Q: The target is Immunity protein 63 domain-containing protein, from the Chryseobacterium group.

Target sequence: MWYIFDNSNSIGKKGSEGGIILSDFENSNGARITIEQDGNIAPFSVTIGIYNLMFHTYFCSSQEEAISFREETIEKIDDIFNLLKVDNENRNEEWEINFNHKIEEICKN

Starting binder: MKEVFERNGLEIEYASTIEDKNGEPVYLYSLYDENGRILAYLPEYEPVTDENFDEVVEEYKEKMKLI

Folding the sequences together gives this model.
Amino acid sequence: MWYIFDNSNSIGKKGSEGGIILSDFENSNGARITIEQDGNIAPFSVTIGIYNLMFHTYFCSSQEEAISFREETIEKIDDIFNLLKVDNENRNEEWEINFNHKIEEICKN
Amino acid sequence: MKEVFERNGLEIEYASTIEDKNGEPVYLYSLYDENGRILAYLPEYEPVTDENFDEVVEEYKEKMKLI
Repeated sequence: MWYIFDNSNSIGKKGSEGGIILSDFENSNGARITIEQDGNIAPFSVTIGIYNLMFHTYFCSSQEEAISFREETIEKIDDIFNLLKVDNENRNEEWEINFNHKIEEICKN
Repeated sequence: MKEVFERNGLEIEYASTIEDKNGEPVYLYSLYDENGRILAYLPEYEPVTDENFDEVVEEYKEKMKLI
């Protein structure tokens, strides 16, 4: 389930890319996705953190691109959490391949 | 230029180059754990080298605290 991070207290503050946070969502399973404007590298950025697992930042030129990437990535993060529901004893080589592939799908720039 | 760097069970691999908003190159690197799982993608204005590897890892650790 996705909800607004920290009750919107991050909105308008500087984020990890040095920009101003425009949107900030958290997943109850342990993930965060943040859009920033005017950061150090690009006009817009989308930072994804899956807690205790990985992070990635997507750089783009418009708010529309940032929102589109966020919406696509939300679905992929949900898929990752579904994969993580598999008990450890059932995580075979096929599971590892699927899991790593899904992570890599998020990390395209 | 060298594209893969390993130290202390971590691996950094060059992935691609983008341009920042001023046209300056930014080098994108993948960071992997000892099991080959990706931990992060890191933007760097300077190419990763054997000499700056530990600094890049520290940068990753500090960024982990912000997410």

A: The structures and outcomes here are all model predictions, untested by experiment.

Q: With the starting binder as the template, what does Asp20Glu/Arg37Met/Pro43Asn do?

A: Predicted affinity falls sharply, and the variant cannot be placed reliably. In the template, Asp20 and Pro43 touch target Ile41, Pro43 also meets target Phe59, and Arg37 forms a salt bridge with target Glu96. Methionine cannot keep that charge pairing, but any of the mutations could be responsible.

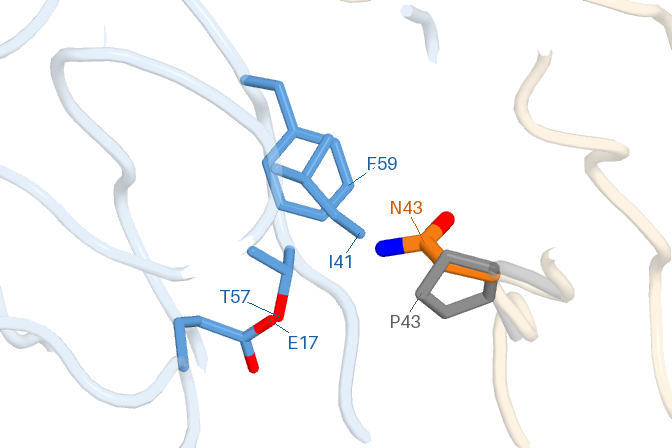
Pro43Asn, laid onto the earlier pose near target Glu17, Ile41, Thr57 and Phe59, with the old side chain gray, the new one orange and target residues blue. Throughout, dashed lines are the polar contacts of just the one model drawn; the text counts only contacts that most of the models share.

Q: And Met64Gln, in the binder's helix?

A: It is expected to be a much stronger binder and becomes the template. Both side chains rest against target Phe55, while binder Tyr41 shifts from target Cys107 to Asn109. Glutamine may suit a partly exposed position by combining similar reach with a polar tip, though the contacts hardly explain so large a gain.

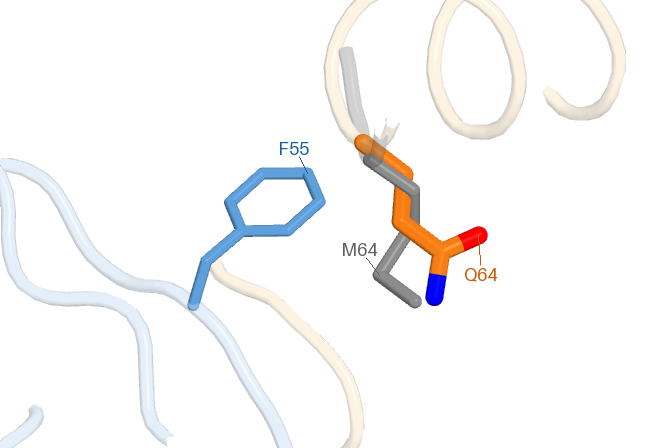
Met64Gln beside target Phe55.

Q: What about Lys21Val/Leu28Gln/Tyr45Asn?

A: It is predicted to bind far worse, with no dependable pose. The template's Lys21 hydrogen-bonds to the target backbone at Gly39 and Ile41, Tyr45 leans on target Ile41, and Leu28 only grazes target Asn109. A loosened hold on the target's Ile41 loop is a plausible cause.

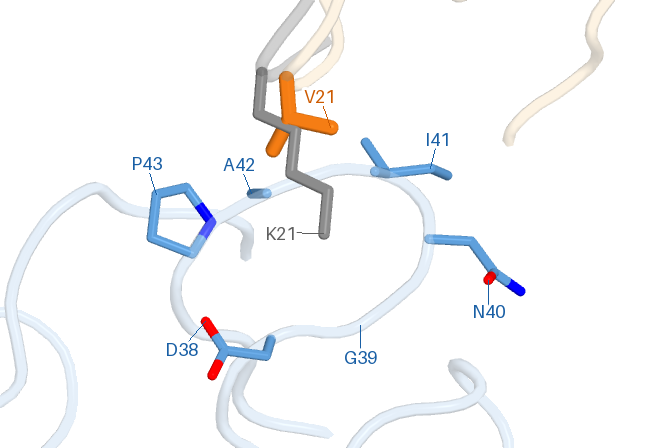
Lys21Val beside the target loop from Asp38 to Pro43.

Q: How does Ala40Ile/Leu42Ile/Gln64Ser fare?

A: It is far inferior by the score, and its placement is uncertain. All the original residues contact target Phe55. Isoleucines, which branch next to the backbone, may crowd that ring, while serine may fall short of it.

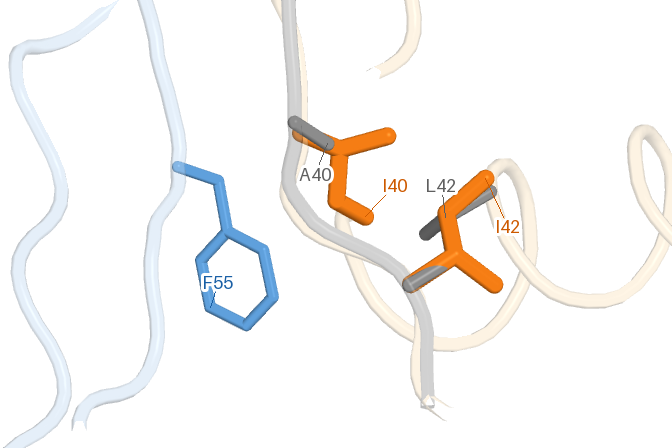
Ala40Ile/Leu42Ile around target Phe55.

Q: What happens with Tyr45Trp?

A: Predicted affinity falls. Tryptophan keeps tyrosine's contact with target Ile41 and also reaches target Asn40, while binder Lys21 picks up target Ala42. These added contacts do not account for the decline.

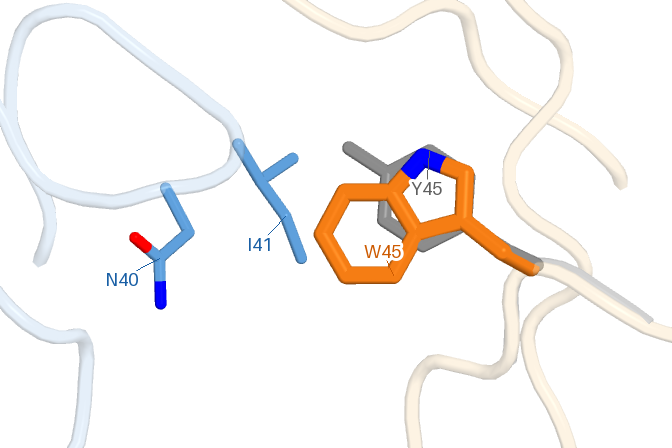
Tyr45Trp with target Asn40 and Ile41.

Q: And Leu39Phe/Tyr41Glu/Lys63Arg?

A: A much weaker binder is expected, and no clear pose emerges. In the template, Leu39 pairs backbones with target Phe55, Tyr41 lies against target His56 and Asn109, and Lys63 forms a salt bridge with target Glu17. Trading an aromatic ring for a carboxylate is the most drastic change chemically, but its effect is not isolated.

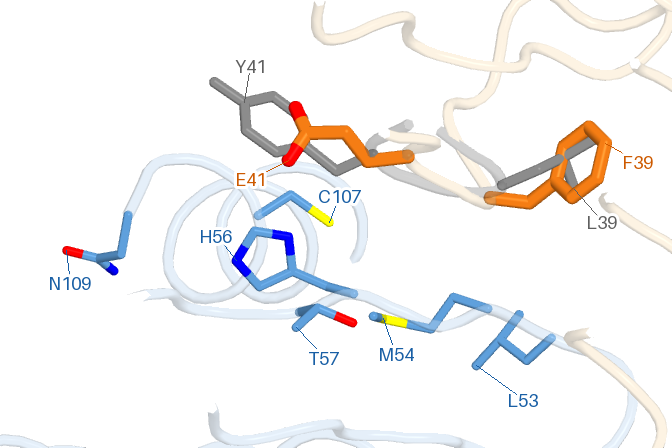
Leu39Phe/Tyr41Glu near target Leu53, Met54, His56 and Asn109.

Q: What does Ile18Leu/Ile38Val/Leu39Asn give?

A: Predicted affinity falls steeply. Binder position 18 still touches target Phe59. However, the backbone pairing with target Phe55 passes from binder position 39 to 38, which previously met target Cys107. Asn39 now touches Phe55 and hydrogen-bonds to its backbone, and binder Tyr45 leaves target Ile41. This suggests that the binder's strand slips into a less favorable alignment.

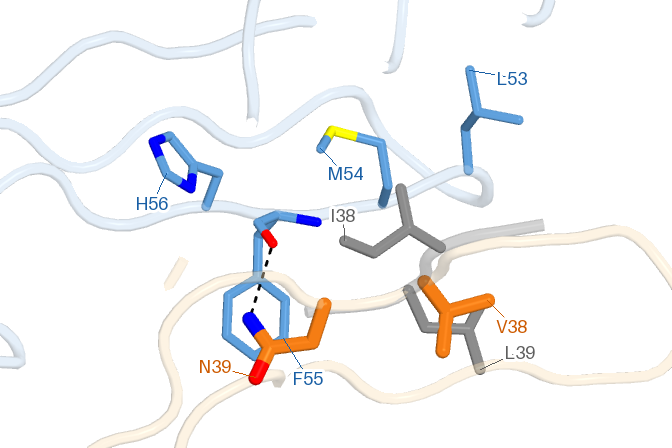
Ile38Val/Leu39Asn along target Leu53 to His56, with the old binder laid onto the new pose.

Q: How about Arg37Lys/Tyr41Ile/Lys63Val?

A: It is predicted to bind much worse and has no trustworthy pose. Lysine keeps the charge that Arg37 offers target Glu96, but valine cannot bridge to target Glu17, and isoleucine removes the ring beside target His56. These costs may add up.

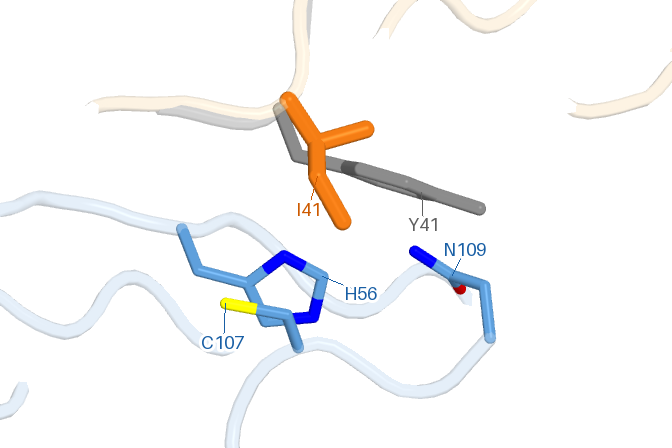
Tyr41Ile, laid onto the earlier pose near target His56, Cys107 and Asn109.

Q: What comes of Arg37Asn/Leu42Ile/Gln64Glu?

A: This variant is inferior by the score. The short, neutral Asn37 loses arginine's salt bridge to target Glu96 and its contact with target Phe99. Binder position 42 lets go of target Phe55, although Glu64 still touches it. Either loss could contribute.

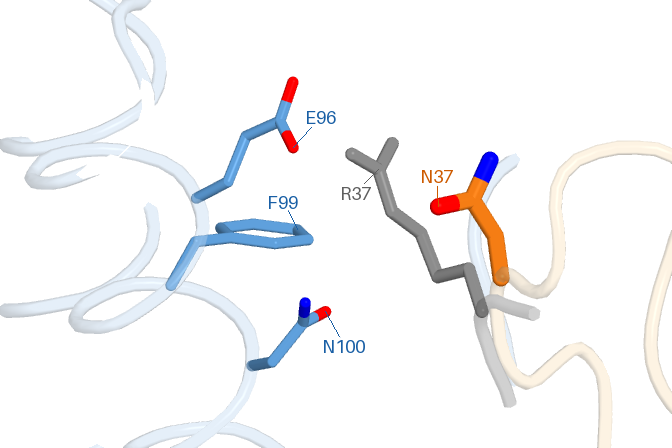
Arg37Asn opposite target Glu96, Phe99 and Asn100.

Q: And Arg37Lys/Ala40Ile/Tyr60Ile?

A: It is expected to be a far weaker binder, with its position on the target unresolved. The template's Ala40 and Tyr60 both meet target Phe55, so isoleucines may spoil that fit. Lysine might also reach target Glu96 less well than arginine, but no variant changes position 37 alone.

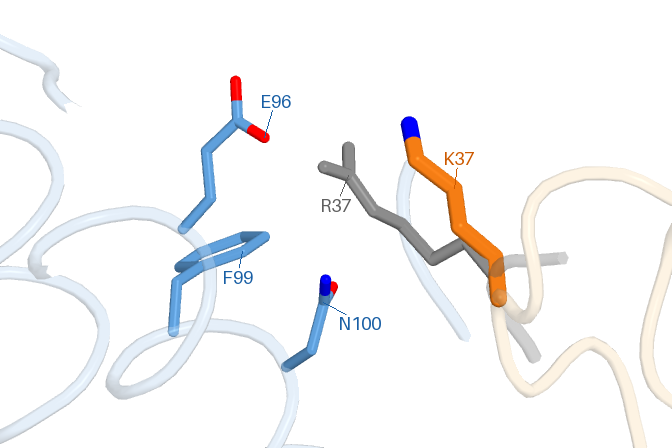
Arg37Lys opposite target Glu96, Phe99 and Asn100.

Q: What does Glu13Arg/Leu28Val/Ile67Val do?

A: Predicted affinity rises, and this becomes the template. Val67 keeps isoleucine's contact with target Phe55 and adds target Thr47, while neither Arg13 nor Val28 consistently touches the target. Contacts also shift elsewhere: binder Lys21 settles against target Ile41 and Ala42, and binder Tyr41 trades target His56 for Cys107. The smaller valine at 67 may fit more snugly, but the credit belongs to the set.

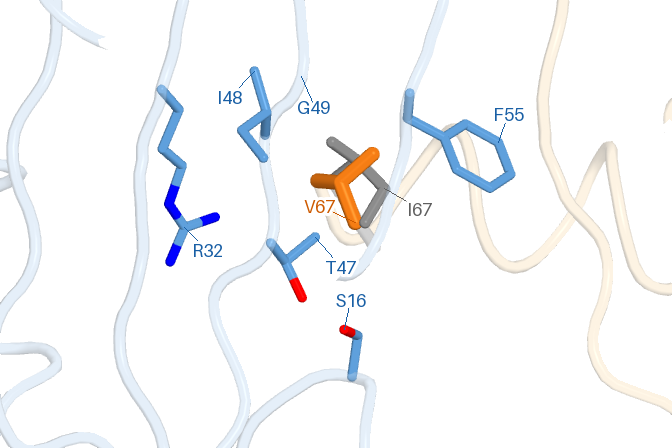
Ile67Val among target Ser16, Arg32, Thr47 and Phe55.

Q: How does Arg7Lys/Ala15Ser/Tyr45Trp compare?

A: Predicted affinity is about unchanged, so the template stays. Binder positions 7 and 15 make no lasting target contact before or after. Trp45 adds target Asn40, but binder Lys21 loses target Ala42 and binder Lys63 loses a hydrogen bond to target Thr57, perhaps offsetting it.

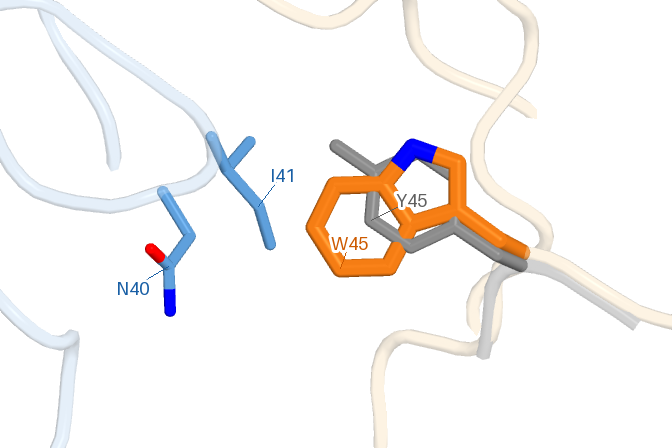
Tyr45Trp next to target Asn40 and Ile41.

Q: And Tyr45Trp alone on this template?

A: It is roughly level by the score and is not kept. The same contacts come and go, suggesting that Arg7Lys/Ala15Ser matters little. Since tryptophan is unfavorable on the earlier template, its effect seems to depend on the surrounding sequence.

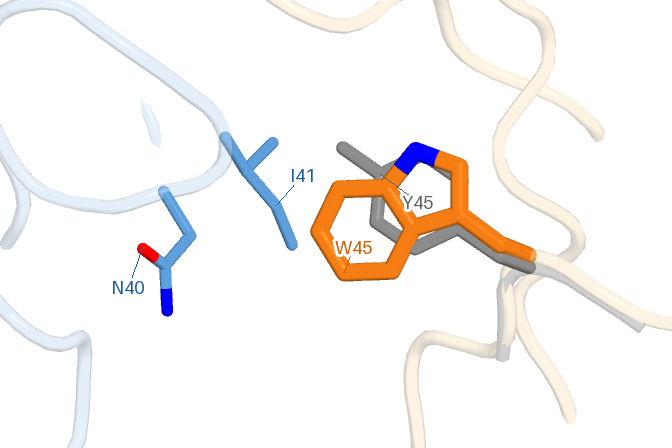
Tyr45Trp against target Asn40 and Ile41.

Q: What about Arg7Lys/Glu44Arg/Tyr45Trp?

A: It is predicted to bind better and becomes the template. Trp45 again spans target Asn40 and Ile41. Binder Val26 regains target Ile41, and binder Tyr41 recovers contact with target His56 and a backbone hydrogen bond to target Phe55. Comparison with the preceding variants points toward Glu44Arg, but it is never tried alone. Neither position 44 nor 7 holds a steady target contact, so any benefit there is presumably indirect.

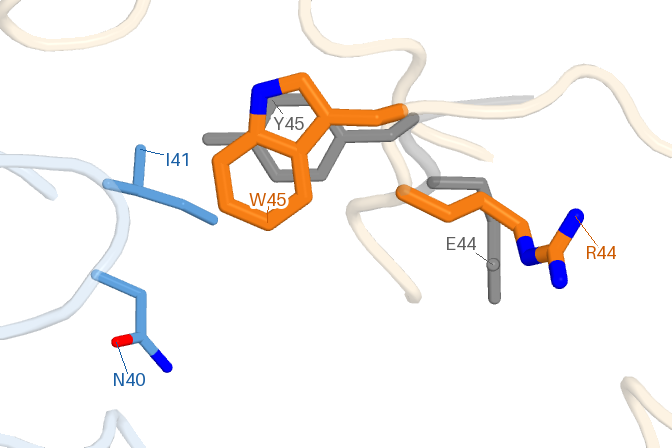
Glu44Arg/Tyr45Trp with target Asn40 and Ile41.

Q: What is the effect of Ile18Val?

A: Predicted affinity falls a long way. Isoleucine reaches target Phe59, whereas valine, one carbon shorter, has no stable target contact. That small hydrophobic contact appears to matter greatly.

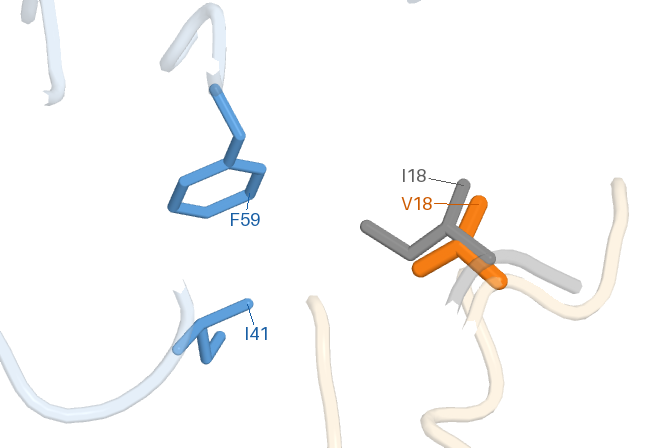
Ile18Val near target Ile41 and Phe59.

Q: And Val26Tyr?

A: It is far inferior by the score. Tyrosine touches target Ile41 as valine does, but binder Ile18 separates from target Phe59. The bulky ring probably wedges them apart, breaking the same contact that Ile18Val loses.

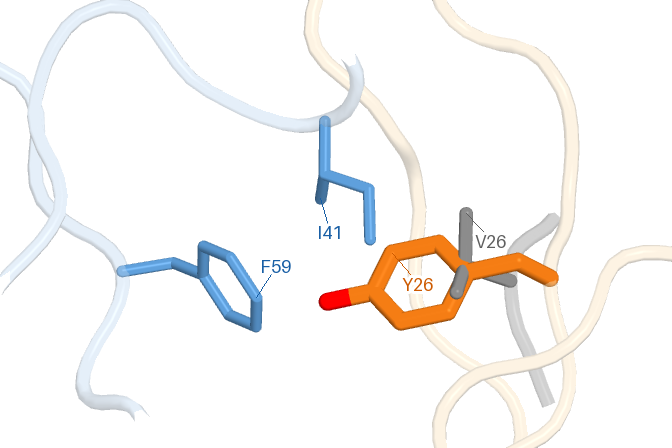
Val26Tyr near target Ile41 and Phe59.

Q: How does Tyr60Leu do?

A: It is expected to be a much weaker binder. Leucine still meets target Phe55, and binder Ile38 gains target Ile103, so no lost contact explains the drop. Tyrosine's broad ring may fit Phe55 better or support the binder's own fold.

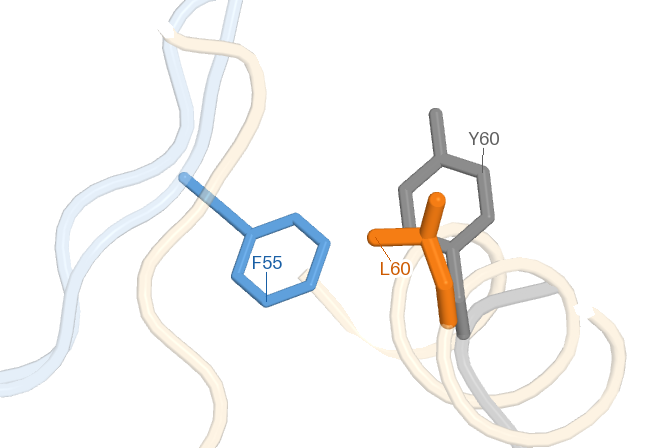
Tyr60Leu beside target Phe55.

Q: What about Leu39Val?

A: It is predicted to bind worse. The backbone hydrogen bond to target Phe55 persists, leaving the cause unclear. Branching closer to the backbone may subtly alter the strand's fit.

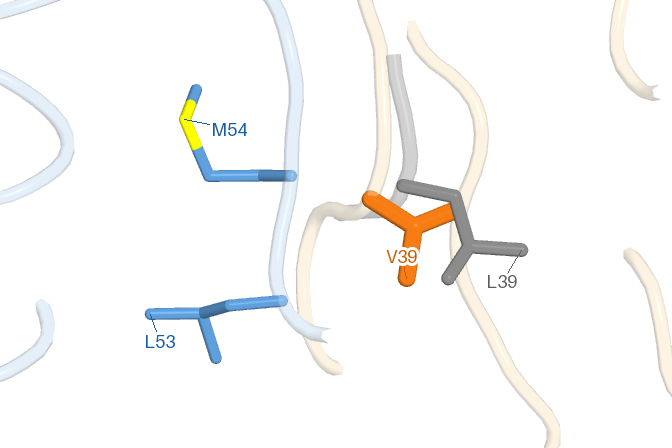
Leu39Val near target Leu53 and Met54.

Q: Which design is best overall?

A: The one carrying Arg7Lys/Glu13Arg/Leu28Val/Glu44Arg/Tyr45Trp/Met64Gln/Ile67Val. It is predicted to bind far better than the start, with a confidently modelled interface.

Its sequence: MKEVFEKNGLEIRYASTIEDKNGEPVYVYSLYDENGRILAYLPRWEPVTDENFDEVVEEYKEKQKLV

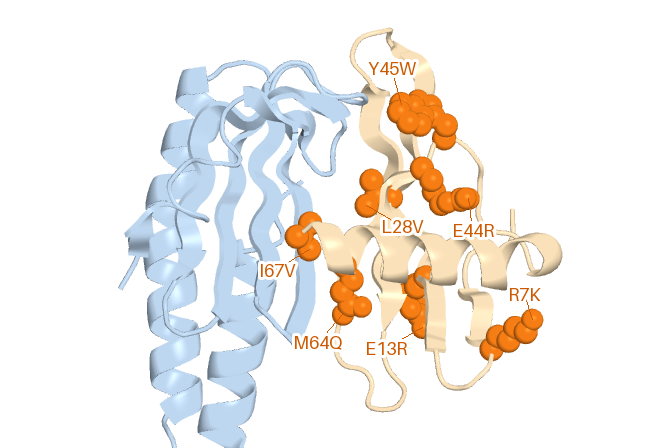
The whole final complex, with the target pale blue, the binder pale orange and side chains that differ from the start as orange spheres.

Q: What does this target want from a binder?

A: The predictions favor a strand whose Leu39 and Tyr41 pair with the backbone of target Phe55, with the tyrosine ring against target His56 and Cys107. Around the Phe55 ring, the binder offers small Ala40, hydrophobic Leu42 and Val67, aromatic Tyr60 and polar Gln64. Single mutations support leucine over valine at 39, tyrosine over leucine at 60, and glutamine over methionine at 64.

They also favor a hydrophobic side chain that reaches target Phe59, as Ile18 does, while binder Asp20, Lys21, compact Val26, Pro43 and an aromatic residue at 45 hold the target's Ile41 loop. Long, positive side chains at binder positions 37 and 63 complement target Glu96 and Glu17, though that evidence comes only from combined mutations.

The predictions argue against shortening Ile18 or placing a bulky ring at 26 and, less directly, against crowding position 40, removing the ring at 41 or shifting the strand pairing. Extra contacts alone do not ensure higher predicted affinity.